# Changing an antibody Fv against a DUF905 protein

The target is a DUF905 domain-containing protein from Enterobacterales, and the sequence used here may be just one domain of it. Its binding site spans strands bearing arginines and tryptophans, nearby loops with acidic residues, and a helix.

Target sequence: MHTEPALSLPDGPFTRHQATSLTELYKNVAIEDDQGTHFRLVVRYNGTMVWRAWNFEPEAGRLLNCYITSYGIRKP

Starting antibody Fv: VH: QVQLVQSGAEVKKPGSSVKVSCKASGGSFRNLIFSWVRQAPGQGLEWMGGIVPLVGFANYAQKFQGRVTITADESTSTAYMELSSLRSEDTAVYYCARDVFGPGDDTRVLDVWGQGTLVTVSS VL: AIRMTQSPSSVSASVGDRVTITCRASQGIENDLAWYQQKPGRAPKLLISTASTRESGVPSRFSGGGSGRGFTLTISSLQLEDFATYYCQQNYITRFTFGQGTKVEIK

Co-folded model of the target and the binder:
């Protein structure tokens, strides 16, 4: 049962606001390689990267959502 | 030691389909991502696509979109690649490879390769 | 798609020679580049990740360099077992692409 649809990325490219919302919710999700106009959203688990994608990639949100669902650790 | 063992060689007629399997065994996996790479005789490596088994999501190179279907069975640690509407230029060795983030954290690599499956398309 | 172009297509060299292979990307890819070695009849083998990091067990005569759009693989003193075709591969974006390969042959 999904209780927070706004907590997931769109299936394709995503915005900084959408990424920032996830970084505020999960302690192991971060914006990295920030170039200003584009950036990566990264999922790490036990210090090891498990996925990454640029915000502009086709299907980026779909794959990131899968990894956040599987590895995301919510902040208290 | 992680090993990828592929199904055996196949001879196919033009217009048919082939489905190649890739079974992972041994070791432990941090990240269960499979990529498929082919190599026509005397030619270079060509990435076809990959799959994230946990959600069954596949991603394909544009060239193969519409002809290739990549699937995975997590319970048997087996990935599959099916190529349809075969043509003679699809004659190639088809490799599966484990796609992982390496020790350096920030790079995806194909660190373990299957032995390859020769698919010959002839009339 | 990000195109990866290798040069030369082939090189003939003697044991002990220094061999340098180049790989160019159609856009900047930072250091998100890997190198693979493939011997005839064999599957490719990962040599270098992150442009310059040798994979475990890879001899120190292999070194990688470059960033952005231009990369090199150097074999400082070619050995008989280094006969192979070498491929670069970008992992900057999810859809990987390989260079077309460089064949290293012994004179």
């Amino acid at each position: 049962m999904h209780t927070e649809p706004a907590l997931s990325l769109p299936d394709g490219p995503f915005t900084r606001h959408q990424a920032t919302s996830l970084t505020e919710l999960y302690k192991n999700v971060a914006i990295e390689d920030d170039q200003g106009t584009h950036f990566r959203l990264v999922v790490r688990y036990n210090g090891t990267m498990v996925w990454r994608a640029w915000n502009f990639e086709p299907e980026a949100g779909r794959l990131l959502n899968c990894y956040i669902t599987s590895y995301g650790i919510r902040k208290p | 030691q992680v090993q990828l063992v592929q199904s055996g060689a196949e001879v196919k007629k033009p217009g048919s389909s082939v489905k190649v399997s890739c079974k992972a065994s041994g070791g432990s996996f941090r990240n269960l991502i499979f990529s498929w790479v082919r190599q026509a005789p005397g030619q270079g490596l060509e990435w076809m696509g990959g799959i994230v088994p946990l959600v069954g999501f596949a991603n394909y190179a544009q060239k193969f979109q519409g002809r290739v279907t990549i699937t995975a069975d997590e319970s048997t640690s087996t990935a599959y690649m099916e190529l349809s509407s075969l043509r003679s230029e699809d004659t190639a060795v088809y490799y599966c490879a484990r796609d992982v983030f390496g020790p350096g954290d920030d790079t995806r690599v194909l660190d373990v390769w299957g032995q390859g499956t020769l698919v010959t398309v002839s009339s | 798609a990000i195109r990866m172009t290798q040069s030369p297509s082939s090189v003939s060299a003697s044991v002990g020679d220094r061999v340098t292979i180049t790989c160019r990307a159609s856009q900047g890819i930072e250091n998100d580049l890997a190198w693979y070695q493939q011997k005839p009849g064999r599957a490719p083998k990962l040599l270098i990740s992150t442009a310059s990091t040798r994979e475990s067990g890879v001899p120190s005569r292999f070194s990688g360099g470059g960033s952005g759009r231009g990369f090199t693989l150097t074999i400082s003193s070619l050995q008989l077992e280094d006969f192979a075709t070498y491929y670069c591969q970008q992992n900057y974006i999810t859809r990987f692409t390989f260079g077309q390969g460089t064949k290293v042959e012994i004179k």

Binder residues are marked HC (heavy chain) or LC (light chain), and unmarked residues belong to the target. Numbering runs sequentially along each chain and follows no antibody scheme. All structures and binding effects here are computed, not measured. Each design is built on the best so far, called the current lead, and compared with it.

## HC D105P + LC Y92I

Q: HC D105 in CDR-H3 has no steady target contact. LC Y92 in CDR-L3 lies against W54 and makes backbone hydrogen bonds to R40 and W54. What do proline and isoleucine, respectively, do here?

A: Predicted binding is much weaker, and both changes are dropped. The proline makes no steady contact either, while the isoleucine keeps W54 but loses the bond to R40. That loss or a stiffened CDR-H3 could be responsible.

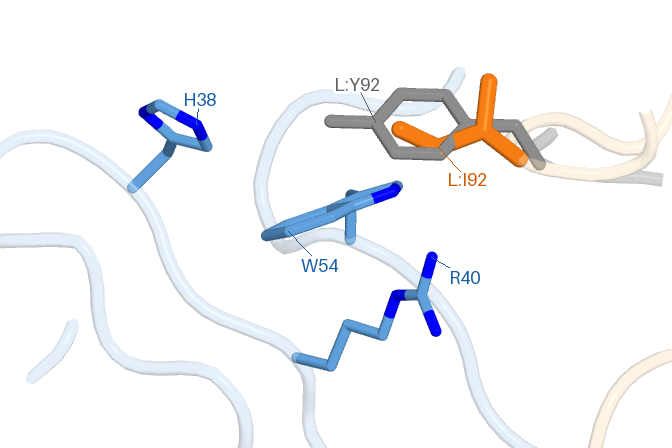
LC Y92I beside target H38, R40 and W54, with the old side chain gray, the new one orange and target residues blue. Here and below, any dashes link polar atoms that lie close in one sampled model; a bond that most other predictions lack is treated as absent in the text.

## LC I93R

Q: LC I93 in CDR-L3 rests against the acidic E57. How does arginine fare?

A: The change brings a large predicted loss and is discarded. The arginine cannot be placed reliably, so no contacts explain the result.

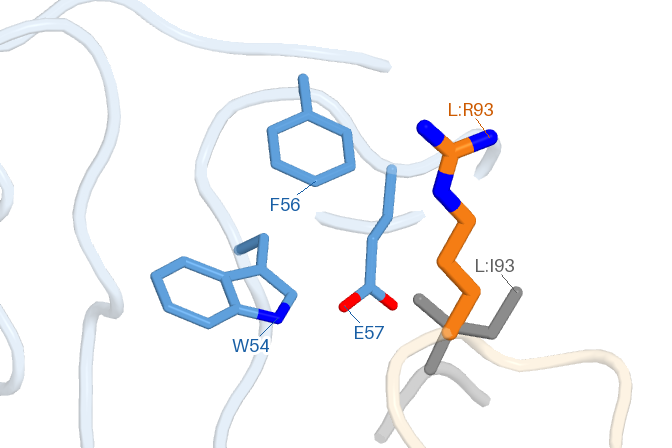
LC I93R with target W54, F56 and E57.

## HC I33V + HC F101S

Q: HC I33 in CDR-H1 grazes Y67, and HC F101 in CDR-H3 covers M49, V50, W51 and R52. What if both shrink?

A: The pair is predicted to weaken binding and is not kept. The valine has no steady contact, and the serine only hydrogen-bonds to the M49 backbone. Neighbors gain contacts with R44 and M49, but HC D106 loses its R44 salt bridge. Lost aromatic packing is a plausible cause, though neither change is tested alone.

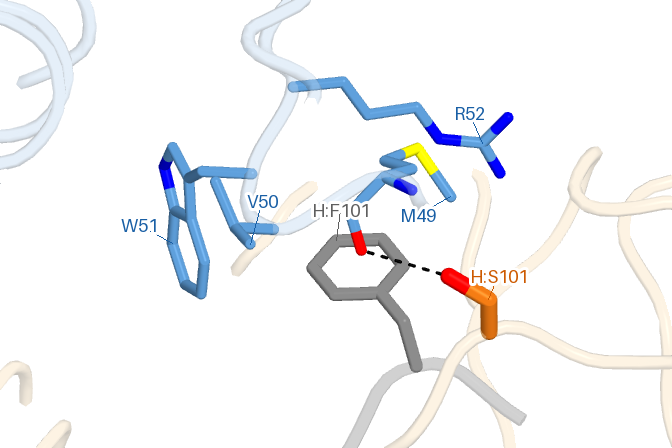
HC F101S with target M49, V50, W51 and R52.

## HC D106N + LC D32Y

Q: HC D106 in CDR-H3 forms a salt bridge with R44, touches M49 and makes a backbone hydrogen bond to R52. LC D32 in CDR-L1 pairs with both R40 and R52. What follows when both become neutral?

A: Predicted binding falls sharply, so the current lead stands. The asparagine only brushes R40 and R52, while the tyrosine lies against R40 and hydrogen-bonds to it and D33. These contacts probably cannot replace the charge pairing with the arginines.

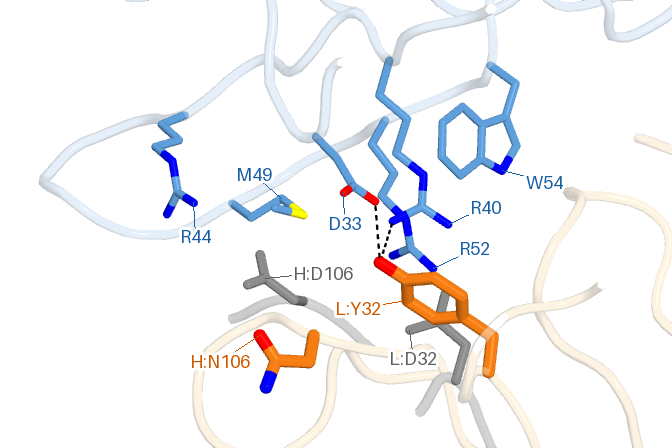
LC D32Y + HC D106N with target D33, R40, R44 and R52.

## LC N91Y + LC Y92R

Q: In CDR-L3, LC N91 hydrogen-bonds to R52, and LC Y92 engages R40 and W54. How do tyrosine and arginine compare?

A: They are computed to be strongly unfavorable and are dropped. Neither has a dependable modelled position, so crowding or repulsion from the target's arginines is only a guess.

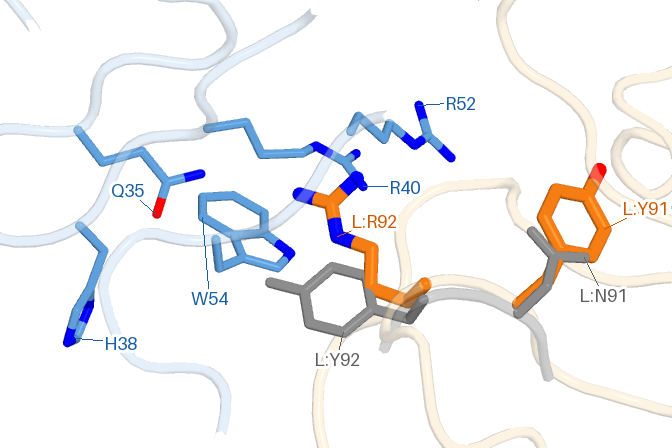
LC N91Y + LC Y92R with target R40, R52 and W54.

## HC D106Y

Q: HC D106 pairs with R44 but also sits near the like-charged E32. What does an uncharged tyrosine do?

A: Predicted binding is weaker, and aspartate stays. Tyrosine preserves the M49 and R52 contacts but forms no salt bridge. The attraction to R44 seems to outweigh any repulsion from E32.

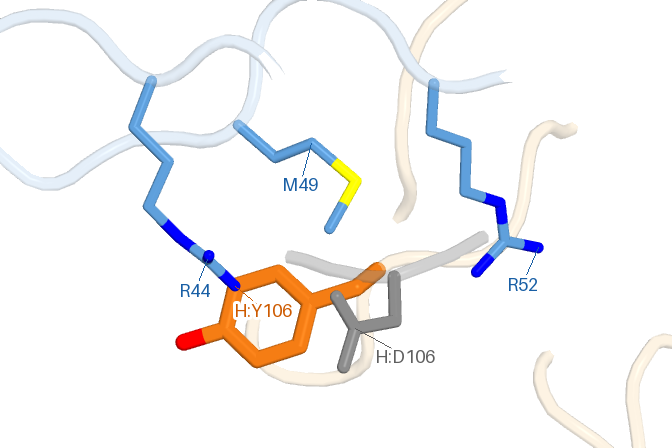
HC D106Y with target R44, M49 and R52.

## HC V55F

Q: HC V55 in CDR-H2 touches C66 on the helix. What happens with the larger phenylalanine?

A: It is predicted to strengthen binding, and this design becomes the current lead. The ring reaches C66, Y67 and S70, and that broader cover of the helix likely explains the gain. Elsewhere, LC E30 adds a hydrogen bond to Q35, HC D106 is no longer close to E32, and LC T94 loses its W51 contact.

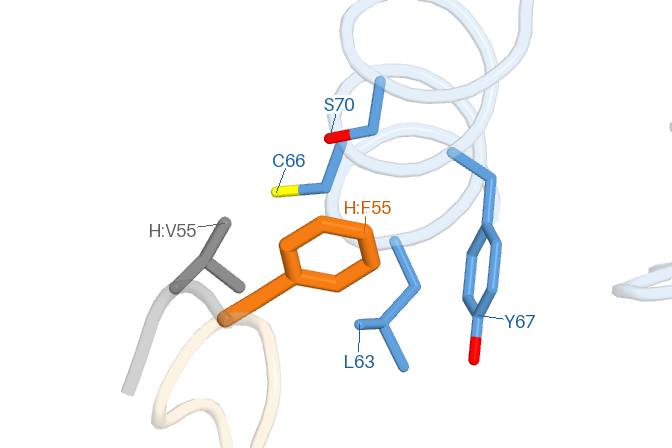
HC V55F with target L63, C66, Y67 and S70.

## HC F55Y + LC D32S + LC Y92W

Q: HC F55 covers the helix, LC D32 pairs with R40 and R52, and LC Y92 lies against W54. What comes of changing all three?

A: The result is a large predicted loss, and none is kept. The tyrosine adds hydrogen bonds to S70 and the C66 backbone, and the tryptophan adds packing against R40, but the serine hardly reaches R40. The two missing salt bridges are the likeliest cause, though the effects cannot be separated.

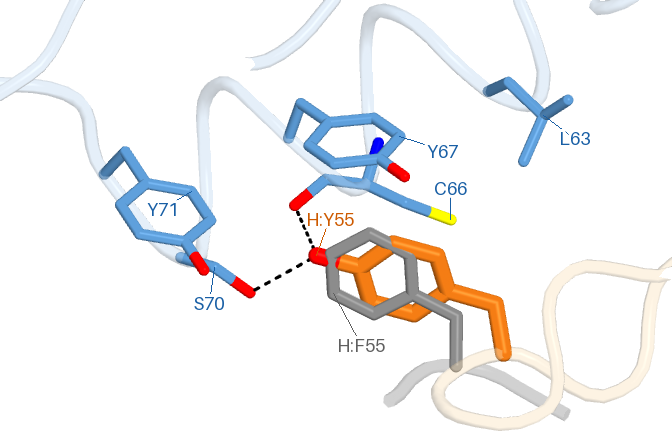
HC F55Y with target C66, Y67 and S70.

## HC L54K

Q: HC L54 in CDR-H2 leans on Y71. Does a lysine make a difference?

A: Predicted binding is essentially unchanged, so the current lead keeps leucine. Lysine also leans on Y71, presumably using the hydrocarbon part of its side chain.

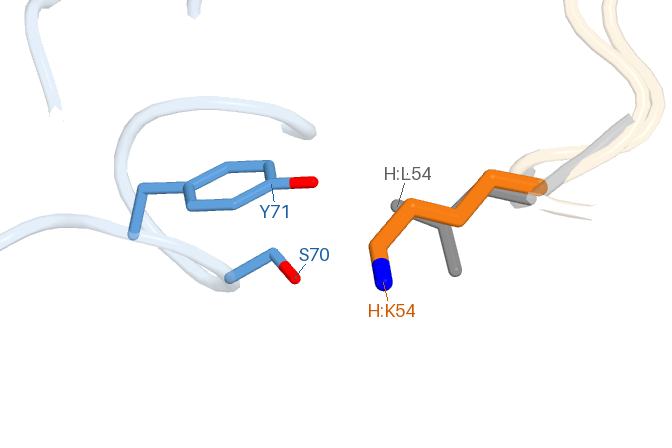
HC L54K with target S70 and Y71.

## HC V52P + HC L54K

Q: HC V52 in CDR-H2 touches W51, L63 and Y67, and HC L54 touches Y71. What if a proline accompanies the lysine?

A: Predicted binding is stronger, and both changes enter the current lead. The proline contacts L63 and Y67, and the lysine now hydrogen-bonds to S70. Since lysine alone makes no clear difference, the proline appears to matter, alone or in partnership, perhaps by fixing the loop's shape.

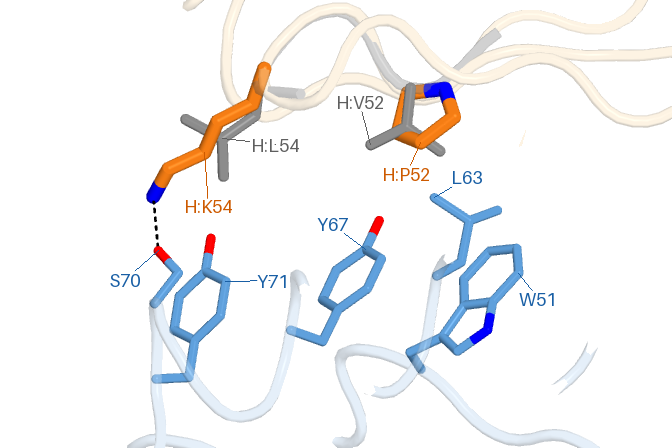
HC V52P + HC L54K with target W51, L63, Y67, S70 and Y71.

## LC D32N

Q: LC D32 forms salt bridges with R40 and R52. Can the similarly shaped asparagine stand in?

A: The change is computed to be unfavorable and is dropped. Asparagine offers only a hydrogen bond to R52, while LC N91 loses its backbone bond to R52 and HC F55 its L63 contact. With size nearly constant, the negative charge appears to be what counts.

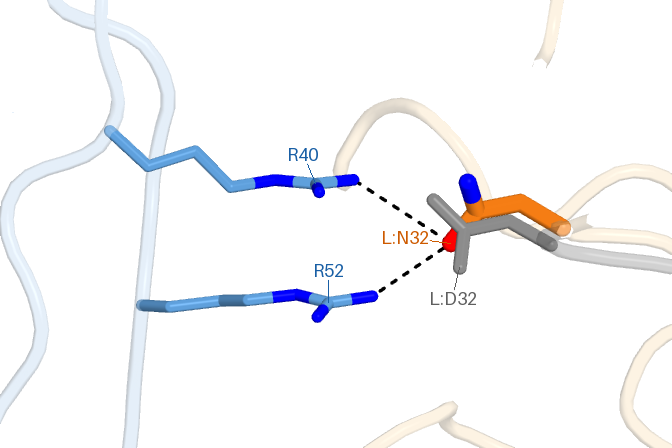
LC D32N with target R40 and R52.

## LC Y92M

Q: LC Y92 lies against W54, with backbone hydrogen bonds to R40 and W54. How does a flexible methionine do?

A: It is predicted to weaken binding, so tyrosine remains. Methionine still touches W54 and bonds to R40, but the backbone bond to W54 disappears. Tyrosine may hold this part of the loop in a better position.

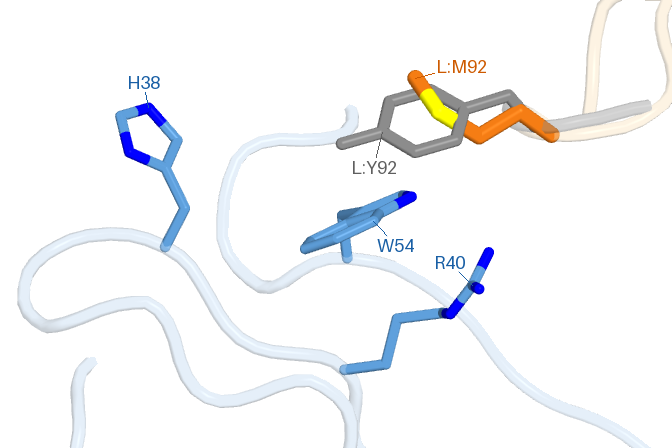
LC Y92M with target H38, R40 and W54.

## HC N31H + LC I93M + LC T94P

Q: HC N31 in CDR-H1 skims Y71. In CDR-L3, LC I93 meets F56 and E57, and LC T94 touches W51 and bonds to E57 through backbone and side chain. What is the combined effect?

A: Predicted binding is much weaker, and all three are discarded. The histidine gains packing and a hydrogen bond with Y71, but HC K54 loses its S70 bond and the methionine keeps only F56. Proline, lacking both a backbone NH and a hydroxyl, merely rests on E57. That plausibly contributes, although no change is isolated.

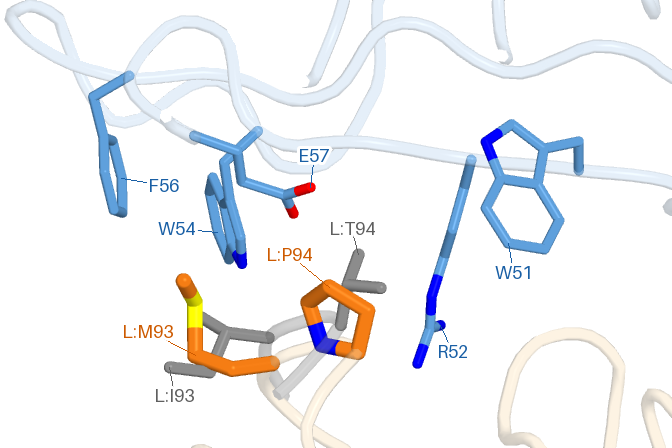
LC I93M + LC T94P with target W51, F56 and E57.

## LC I93K

Q: LC I93 sits against F56 and E57. What does lysine do there?

A: It is computed to be strongly unfavorable, and isoleucine stays. Lysine touches the same residues without forming a salt bridge, so the contacts reveal little. Together with the arginine result, this suggests that a long, charged side chain suits the spot less than a compact, nonpolar one.

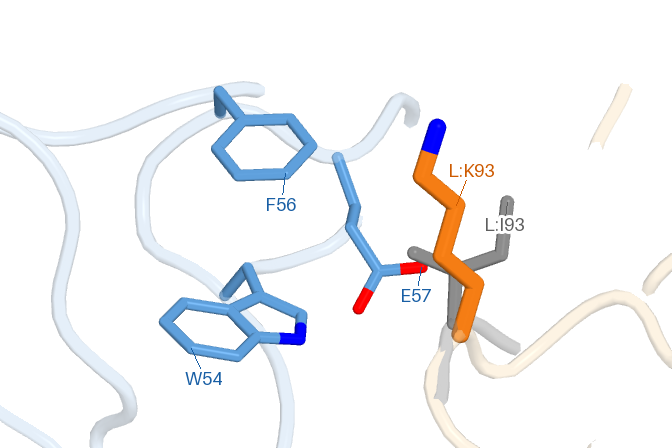
LC I93K with target W54, F56 and E57.

## HC F55W

Q: HC F55 now contacts L63, C66, Y67 and S70. What happens with a still larger ring?

A: A predicted loss follows, and phenylalanine is retained. Tryptophan trades L63 for Y71, to which HC N31 also gains a hydrogen bond. The bulkier ring may fit the helix less snugly.

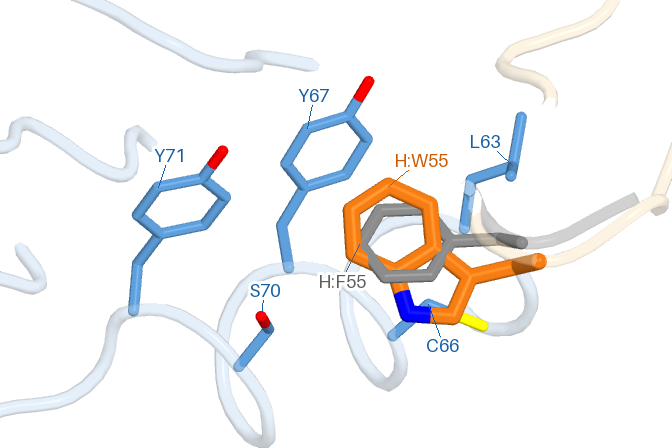
HC F55W with target L63, C66, Y67, S70 and Y71.

## HC F57W

Q: HC F57 in CDR-H2 rests on R62 and C66. How does tryptophan compare?

A: Predicted binding stays about level, and the current lead is unaltered. Tryptophan keeps R62 and exchanges C66 for L63, apparently an even trade.

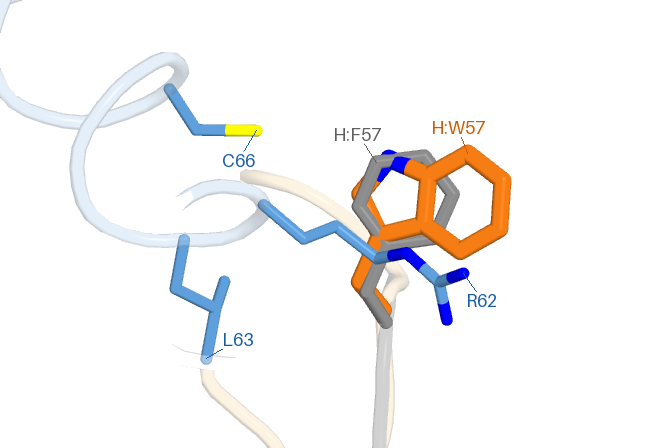
HC F57W with target R62, L63 and C66.

## HC F57H

Q: What if the smaller, more polar histidine replaces HC F57 against R62 and C66?

A: The change is computed to be roughly neutral and is not adopted. Histidine also contacts R62 and L63, suggesting that the kind of ring matters little here.

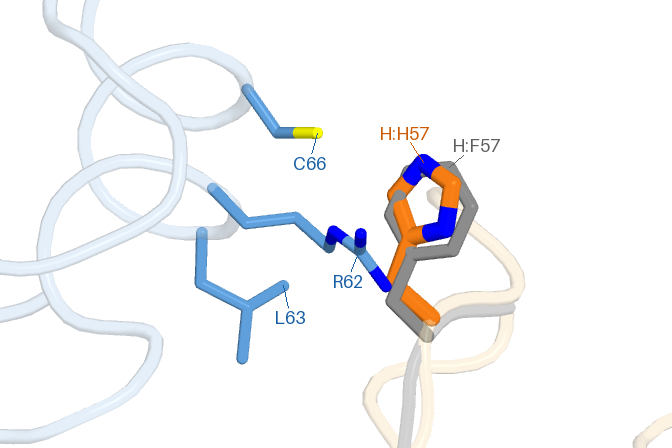
HC F57H with target R62, L63 and C66.

## HC F57A + HC T107H + LC N91D

Q: HC F57 touches R62 and C66, HC T107 in CDR-H3 grazes R52, and LC N91 makes a backbone hydrogen bond to R52. What do alanine, histidine and aspartate do together?

A: They bring a predicted gain, and all three join the current lead. The aspartate keeps the backbone bond and adds a salt bridge to R52, which the histidine only brushes. The alanine scarcely reaches the helix, and HC N59 takes over from HC F55 against L63. The new salt bridge is an appealing explanation, but no design isolates it.

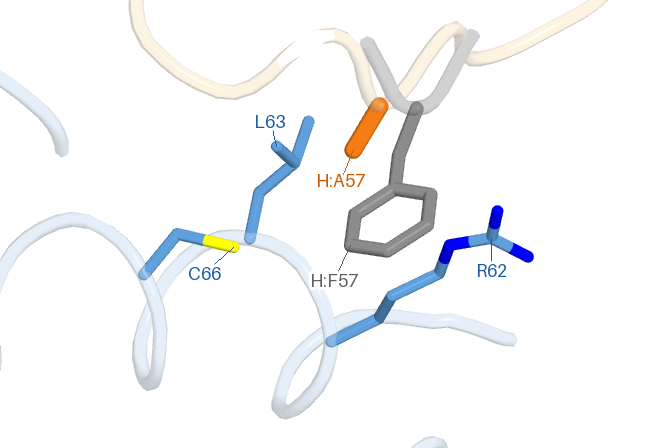
HC F57A with target R62, L63 and C66.

## The resulting Fv

The best design overall carries HC V52P + HC L54K + HC V55F + HC F57A + HC T107H + LC N91D. Its predicted binding is much stronger than that of the starting Fv, and its interface is modelled with confidence.

Final sequences: VH: QVQLVQSGAEVKKPGSSVKVSCKASGGSFRNLIFSWVRQAPGQGLEWMGGIPPKFGAANYAQKFQGRVTITADESTSTAYMELSSLRSEDTAVYYCARDVFGPGDDHRVLDVWGQGTLVTVSS VL: AIRMTQSPSSVSASVGDRVTITCRASQGIENDLAWYQQKPGRAPKLLISTASTRESGVPSRFSGGGSGRGFTLTISSLQLEDFATYYCQQDYITRFTFGQGTKVEIK

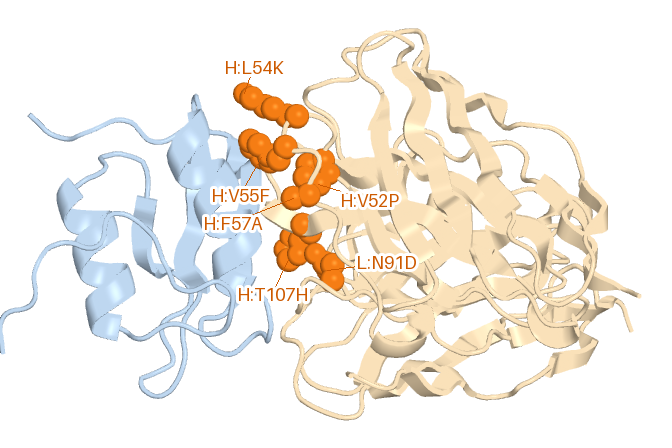
The whole final complex, with the target pale blue, the binder pale orange and the side chains that differ from the start as orange spheres.

## What this target wants from a binder

The predictions favor acidic side chains facing the target's strand arginines: LC D32 for R40 and R52, HC D106 for R44, and possibly LC D91 for R52. They also appear to favor aromatic cover of the strands, with LC Y92 on W54 and, less certainly, HC F101 across M49 to R52.

On the helix, they prefer phenylalanine at HC 55 to valine or tryptophan, along with HC P52 paired with HC K54. HC 57 tolerates several side chains. Beside the target's F56 and E57 loop, they favor the nonpolar LC I93 and probably the hydrogen bonds of LC T94.

The predictions argue against neutralizing LC D32 or HC D106, and against placing a positive charge at LC 93 merely because E57 is near.